How do you grip a surface where an exposed tryptophan and small hydrophobic side chains lie among charged ones? The nonpolar groups need covering, and the charges need partners or water. That was the problem posed by the strands and loops of this site on the single-stranded DNA-binding protein of Mycoplasma tauri.

The target sequence: MNKVLLVGWIASDIKLDKTKSNVKYARCSIALRKPGLNDYVDYISLVAWDKIAEYMQKNIKKGSLVSLEGALSTNQYKIDEKIVKQTNVVVKSINLLINNRSNDNPSVNDKNEFDLEQDIILIED

The starting design, a helical minibinder of 66 residues: DPELEAAEAELRRLGEEMTEAAKRGDERAYELLSRMFDVGMKHPKLNRVVGRDLAVFEEAFRKNFQ

In silico complex, binder last:
Amino acid sequence: MNKVLLVGWIASDIKLDKTKSNVKYARCSIALRKPGLNDYVDYISLVAWDKIAEYMQKNIKKGSLVSLEGALSTNQYKIDEKIVKQTNVVVKSINLLINNRSNDNPSVNDKNEFDLEQDIILIED
Amino acid sequence: DPELEAAEAELRRLGEEMTEAAKRGDERAYELLSRMFDVGMKHPKLNRVVGRDLAVFEEAFRKNFQ
């Protein structure tokens, strides 16, 4: 089992990009307060693919409060002749709990926004 | 380090402003939070200042946004 459950604040910009294989992805950080030791903040790296990445870029901003479910994934990169390993949370579902700013949310129906967003997020490839 | 001292002063100013905005239910609090993250992520040595600001903000948020 590889499952991660996080509630926190989006701490960096979400920019949609593509791999060389033309697969859409988004990266950002989530801030989690670590109580009990002068309130340290953990910045956890997130990655999202395809439809989830598009949803995050379109609907989630730095400063948004979110809840998410994902899995740990380790990637290995070669940067300047050095092997760099990075562990990310791959987002499998995400709920927007509070928007940053006015939320100009265009909600197209009277249903609970969180329910609608959950349905969209659960669409896996 | 003057750059670090300036960043710390900015974080403390932002923390005060965003907490006061949150106490009033002022949505500007979210913009200030975003700016706090901008500064905090550039300066890892100030992590505890960011954590403190966030802790105070979350308490005010709980009372005034939910």
């Amino acid at each position: 089992m590889n499952k991660v459950l996080l509630v926190g604040w989006i701490a960096s910009d979400i920019k949609l990009d593509k791999t060389k294989s033309n697969v859409k992805y988004a990266r950002c950080s989530i801030a989690l307060r670590k109580p009990g030791l002068n309130d340290y903040v953990d910045y956890i790296s997130l990655v999202a693919w395809d439809k989830i990445a598009e949803y995050m870029q379109k609907n989630i901003k730095k400063g948004s409060l979110v809840s998410l479910e994902g899995a740990l994934s380790t990637n290995q990169y070669k940067i300047d002749e050095k092997i760099v390993k990075q562990t990310n949370v791959v987002v499998k579902s995400i709920n927007l709990l509070i928007n940053n700013r006015s939320n100009d949310n265009p909600s197209v129906n009277d249903k609970n926004e969180f329910d609608l967003e959950q349905d969209i997020i659960l669409i896996e490839d | 380090d003057p750059e670090l001292e300036a960043a710390e002063a900015e974080l403390r100013r932002l923390g005060e402003e965003m907490t006061e905005a949150a106490k009033r239910g002022d949505e500007r609090a979210y913009e200030l939070l975003s700016r706090m993250f901008d500064v905090g992520m550039k300066h890892p040595k100030l992590n505890r200042v960011v954590g403190r600001d966030l802790a105070v903000f979350e308490e005010a948020f709980r009372k005034n946004f939910q």

Every structure and outcome here came from a structural model, so take them as plausible but untested predictions. Replaced residues always belong to the binder, and the partners they touched to the target. Each round was built on the best design so far, the parent sequence.

We begin with p.Glu27Tyr + p.Tyr30Phe + p.Arg62Tyr. On helix 2, Glu27 formed a salt bridge with target Arg101, and Tyr30 lay against Ile98 and Asn100; Arg62, on helix 3, had no stable partner. The modelled complex seemed more tightly bound, and this became the parent sequence. Tyr27 now rested on Asn100, and Phe30 on Trp9 and Ile98, while Tyr62 remained unengaged. Dropping a hydroxyl may have suited that nonpolar patch, though no replacement was tested alone.

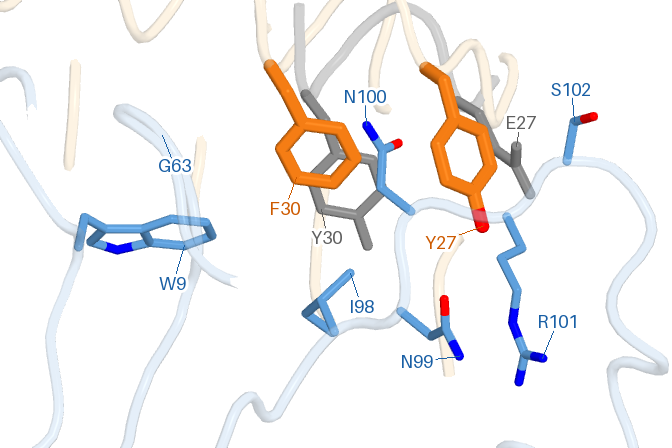
Here are p.Tyr30Phe and p.Glu27Tyr near target Trp9, Ile98, Asn100 and Arg101, with old side chains gray, new ones orange and target residues blue. Throughout, dashed lines are the polar contacts of just the one model drawn; only those that persist from model to model count as bonds in the text.

Round two was p.Phe37Ser + p.Arg52Gln + p.Tyr62Leu. Phe37, on helix 2, covered target Trp9, Ala11, Ala31 and Tyr43; Arg52 grazed Asp39, and Tyr62 was free. The model said the interface weakened greatly, and no reliable pose emerged. Serine probably left the hydrophobic patch beneath the ring uncovered.

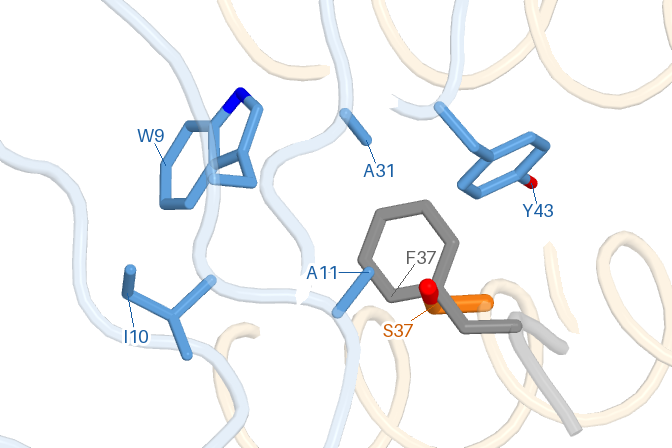
This is p.Phe37Ser beside target Trp9, Ala11, Ala31 and Tyr43.

Next came p.Met41Gln + p.Gly51Glu + p.Gln66Glu. Met41 rested on target Ala11 and Tyr43, Gly51 skimmed Arg33 and the stretch from Asn38 to Val41, and Gln66 had no regular partner. Predicted binding trailed far behind that of the parent sequence, with no dependable placement. Glutamate may have lacked room near Asp39, and glutamine made a greasy contact polar.

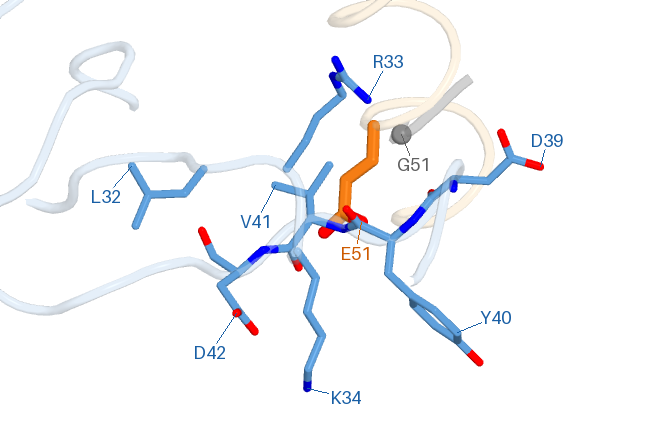
The p.Gly51Glu variant is overlaid on the earlier pose, near target Arg33, Asp39 and Val41.

Round four brought p.Tyr27Asp + p.Ser34Met + p.Leu54Ile. Tyr27 had touched target Asn100, Ser34 Lys62, and Leu54, on helix 3, Trp9 and Arg33. The combination was predicted to reduce affinity. Asp27 only brushed Arg101 and Ser102, Met34 kept Lys62, and Ile54 traded Trp9 for Val41. Despite gains elsewhere, binder Phe61 left Trp9 and Leu65. Losing the ring at 27, or branching close to the backbone at 54, may have loosened the fit.

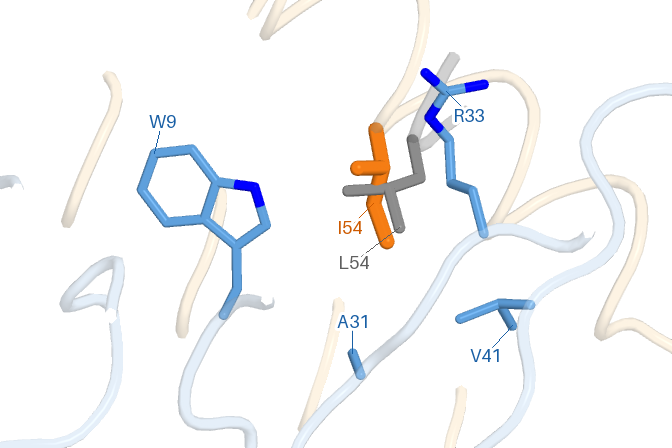
Here p.Leu54Ile appears with target Trp9, Arg33 and Val41.

Then came p.Phe30Leu + p.Arg48Tyr + p.Glu58Pro. Phe30 touched target Trp9 and Ile98, and Arg48 touched Asp39 and Tyr40. Glu58 lay against Trp9, hydrogen-bonded to it and paired with Arg33. The complex seemed far more loosely bound in the model, its arrangement uncertain. Proline could supply neither polar interaction and probably disrupted helix 3.

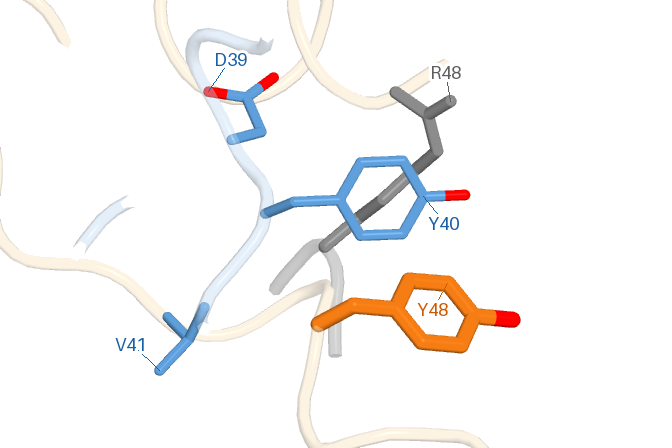
The p.Arg48Tyr variant is superimposed on the earlier pose, beside target Asp39 and Tyr40.

Round six combined p.Phe37Met + p.Ala55Gln + p.Phe61Met. Phe37 occupied its patch around target Trp9, Ala55 met Arg33, and Phe61 touched Trp9, Leu65 and Ile98. The model said the interface became much weaker and offered no trustworthy pose. Perhaps a flexible chain, even a greasy one, could not match the flat ring at 37.

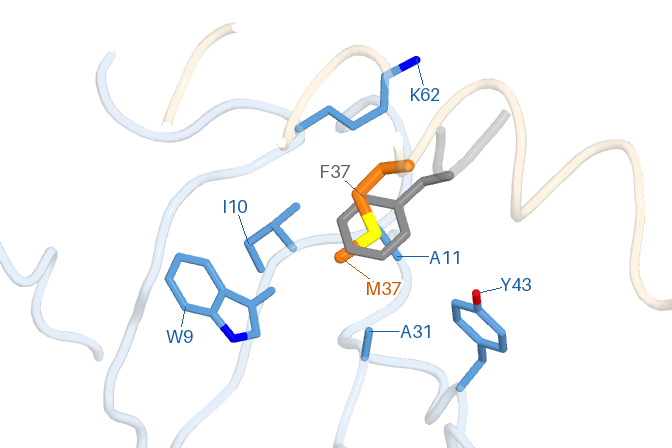
This shows p.Phe37Met among target Trp9, Ala11, Ala31 and Tyr43.

Round seven, p.Arg48Trp + p.Val50Pro + p.Gly51Gln, concerned helix 3. Arg48 lay on target Asp39 and Tyr40, Val50 on Val41, and Gly51 lightly against that same stretch. Computed binding fell far short of the parent sequence's, and the binder found no settled position. Proline may have distorted the helix, while a side chain at 51 may again have crowded the target.

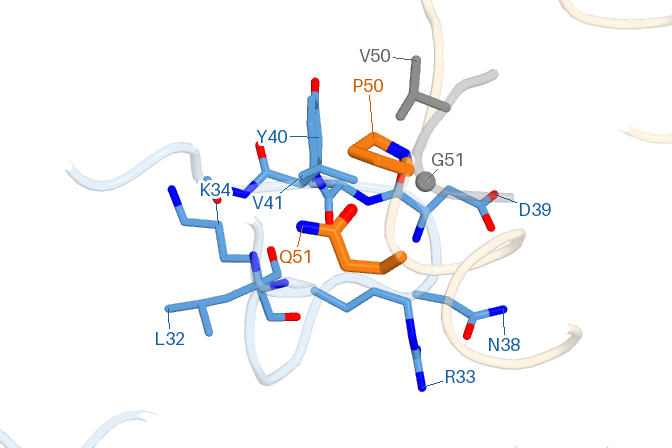
Placed on the earlier pose, p.Gly51Gln and p.Val50Pro appear near target Asp39, Tyr40 and Val41.

In p.Ser34Met + p.Asn47Met + p.Arg52Leu, the old serine touched target Lys62 and the arginine grazed Asp39. Asn47 lay against Tyr40 and Val41, hydrogen-bonding to the latter's backbone. Predicted affinity dropped sharply, and no credible pose remained. Met34 had been accommodated before, so suspicion fell more on the other two, especially the lost amide at 47.

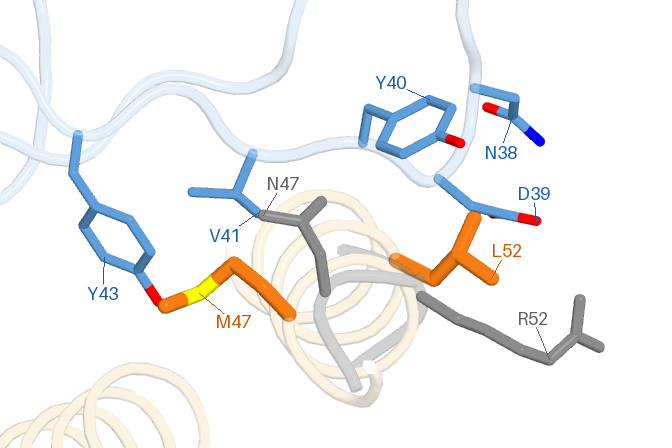
Overlaid on the earlier pose, p.Asn47Met and p.Arg52Leu are shown with target Asp39, Tyr40 and Val41.

Round nine was p.Ser34Thr + p.Leu54Met + p.Phe61Ala. Ser34 met target Lys62, Leu54 touched Trp9 and Arg33, and Phe61 spanned Trp9, Leu65 and Ile98. The predicted complex seemed tighter, giving a new parent sequence. Thr34 kept Lys62, Met54 reached Ala31, Arg33 and Val41, and Ala61 retained only Trp9. Binder Arg52 also gained a salt bridge with Asp39, and binder Tyr27 met Arg101. Unbranched methionine may have fitted the strand surface better, and the ring at 61 appeared dispensable.

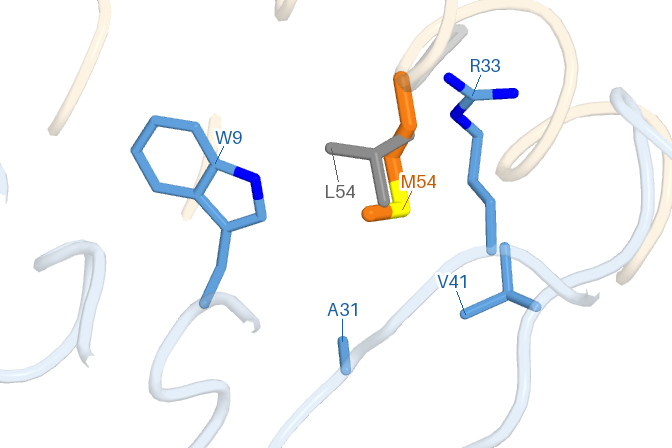
With the old binder laid onto the new pose, p.Leu54Met is seen beside target Trp9, Ala31, Arg33 and Val41.

Next was p.Glu31Asp + p.Arg48Ser + p.Arg52Lys. Glu31 brushed target Ser102, while both arginines touched Asp39, Arg52 through that salt bridge. The model said the interface held up about equally well, and the parent sequence stayed. Asp31 approached the like-charged Asp104, Ser48 grazed Asn38, and Lys52 scarcely reached Asp39. These arginine contacts were presumably worth little, as exposed charge pairs often are.

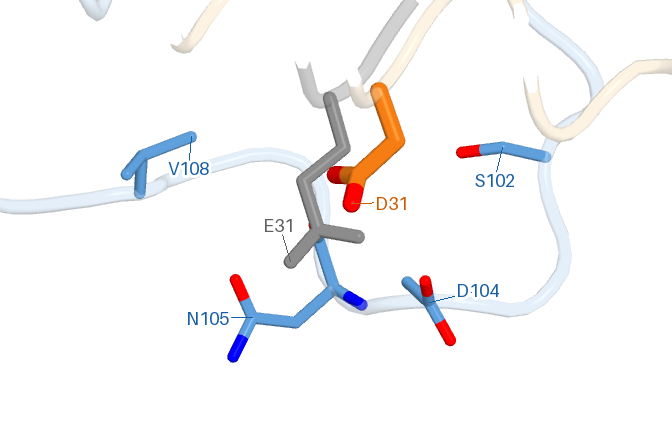
Here is p.Glu31Asp near target Ser102 and Asp104.

Round eleven introduced p.Tyr27Glu + p.Met41Phe + p.Asn47Ile. Tyr27 leaned on target Arg101, Met41 on Tyr43, and Asn47 on Tyr40 and Val41, with its hydrogen bond. Modelled binding lagged far behind that of the parent sequence, without a convincing pose. The starting design had tolerated Glu27, so a rigid ring at 41 or the missing amide at 47 seemed likelier causes.

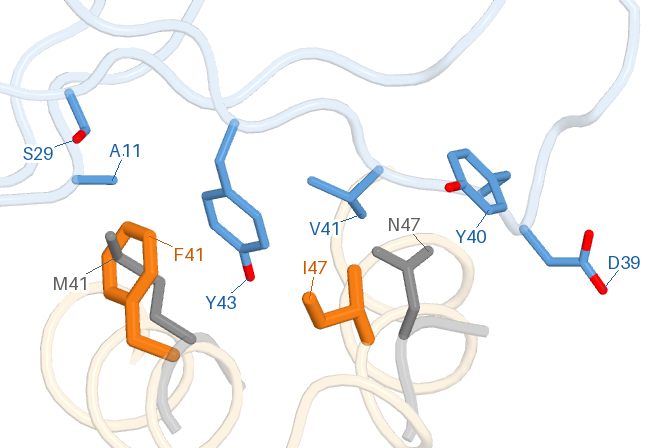
Set on the earlier pose, p.Met41Phe and p.Asn47Ile appear with target Tyr40, Val41 and Tyr43.

Round twelve, p.Phe37Ile + p.Gly40Trp + p.Met41Leu, concerned helix 2. Phe37 covered target Trp9, Ala11 and Ala31, Gly40 skimmed Tyr43, and Met41 rested on it. The change was computed to reduce affinity severely, leaving the placement unresolved. Branched side chains may have fitted poorly here, or tryptophan may have overfilled glycine's space.

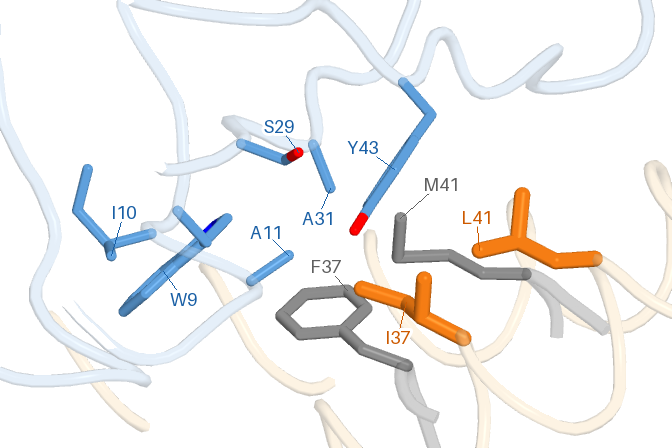
This view shows p.Phe37Ile and p.Met41Leu by target Trp9, Ala11, Ala31 and Tyr43.

Then came p.Ala55Arg + p.Glu58Asp + p.Tyr62Asp. Ala55 touched target Arg33, Glu58 held Trp9 and Arg33, and Tyr62 by now lay on Leu65 and Ile98. The modelled complex seemed looser. Arg55 kept Arg33 and paired with Asp39, which lost its bridge to binder Arg52. Asp58 preserved both polar interactions but not the packing, and Asp62 had no lasting partner. Reduced nonpolar contact was the probable cost.

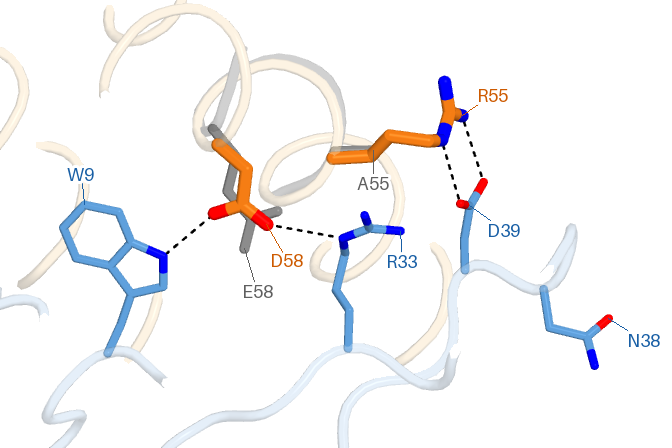
Here p.Glu58Asp and p.Ala55Arg are shown with target Trp9, Arg33 and Asp39.

Round fourteen was p.Leu33Ile + p.Thr34Ala + p.Arg48Ala. Leu33, on helix 2, sat against target Trp9 and Gly63, Thr34 against Lys62, and Arg48 against Asp39. The model said the interface weakened substantially. Ile33 lost Trp9 and only grazed Gly63, although binder Met54 picked up Trp9. Ala34 kept Lys62, and Ala48 brushed Asn38 and Asp39. Since shortening 48 had been tolerated, leucine's shape was probably what was missed.

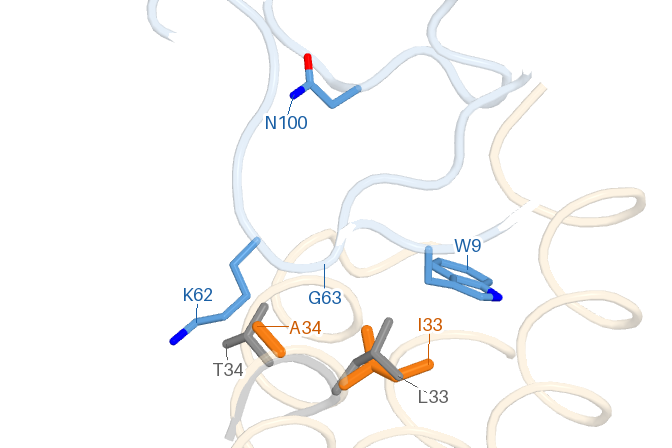
These are p.Thr34Ala and p.Leu33Ile beside target Trp9, Lys62 and Gly63.

In p.Leu33Ala + p.Met41Phe + p.Ala55Ser, the original leucine touched target Trp9 and Gly63, the methionine Tyr43, and the alanine Arg33. Predicted binding fell far below that of the parent sequence, and the pose was unreliable. Alanine may have left a gap beside Trp9, though Phe41 was again a suspect.

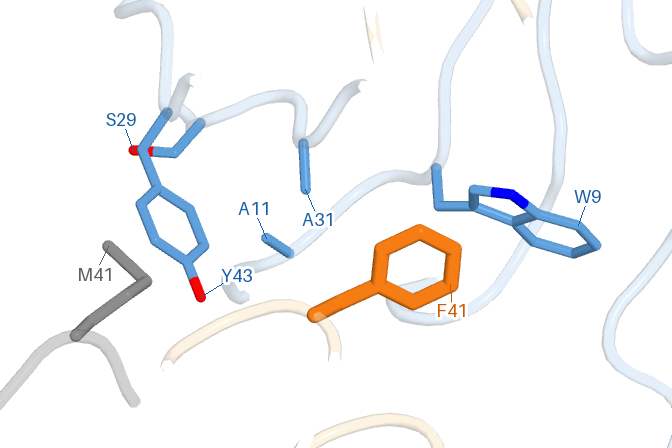
The p.Met41Phe variant is laid over the earlier pose, near target Ala11 and Tyr43.

Round sixteen combined p.Glu20Ala + p.Glu31Asp + p.Met36Phe. Glu20, on helix 1, and Met36, on helix 2, had no persistent partners, and Glu31 brushed target Ser102. The combination was predicted to enhance affinity and was carried forward. Asp31 hydrogen-bonded to Ser102, while Ala20 and Phe36 stayed off the target. Binder Asn47 now bonded to Val41 through its backbone instead of its side chain, binder Arg48 took over Tyr40, and binder Phe30 left Trp9. Asp31 had also appeared in a neutral round, so the contacts did not fully explain the gain.

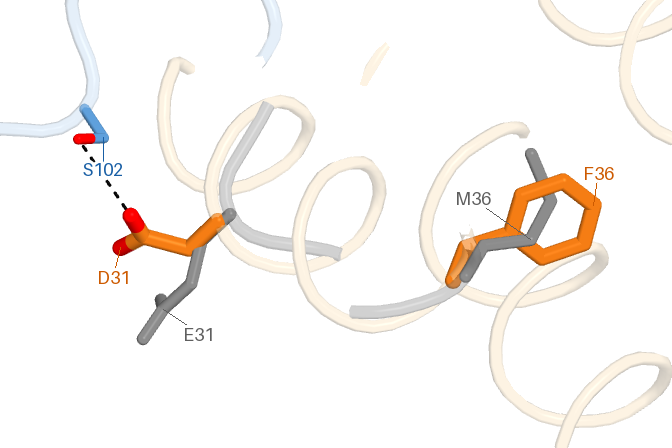
With the old binder overlaid on the new pose, p.Glu31Asp and p.Met36Phe are shown with target Ser102.

That design was the best overall, uniting rounds one, nine and sixteen. Its interface was modelled with confidence, and its predicted binding far surpassed the starting design's.

The final sequence: DPELEAAEAELRRLGEEMTAAAKRGDYRAFDLLTRFFDVGMKHPKLNRVVGRDMAVFEEAAYKNFQ

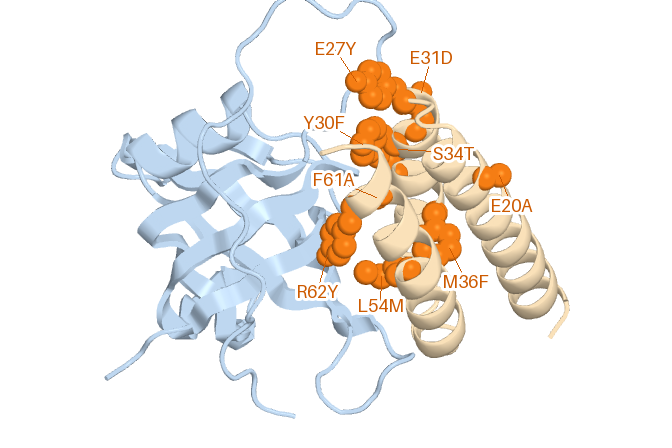
The whole final complex has the target in pale blue, the binder in pale orange, and side chains that differ from the start as orange spheres.

So what did this target want? With the caution that replacements always came in groups, the predictions favored nonpolar cover around target Trp9: binder Phe37 over the neighboring alanines, Leu33 beside Gly63, and Phe57 against the tryptophan itself. They favored binder Glu58, long enough to pack on Trp9 while bonding to it and Arg33. Flexible methionines suited binder positions 41 and 54, and aromatic rings suited 27, 30 and 62, along target Arg101, Ile98 and Leu65.

Along target Asp39 to Val41, they favored a close approach with backbone hydrogen bonds, keeping binder Asn47, Val50 and Gly51. Binder Asp38 retained its salt bridge to target Lys62, while the arginines at 48 and 52 and the ring at 61 looked negotiable. The predictions argued against prolines in helix 3, bulk at 40 or 51, greasy substitutes for Asn47, and giving up the ring at 37 or the leucine at 33.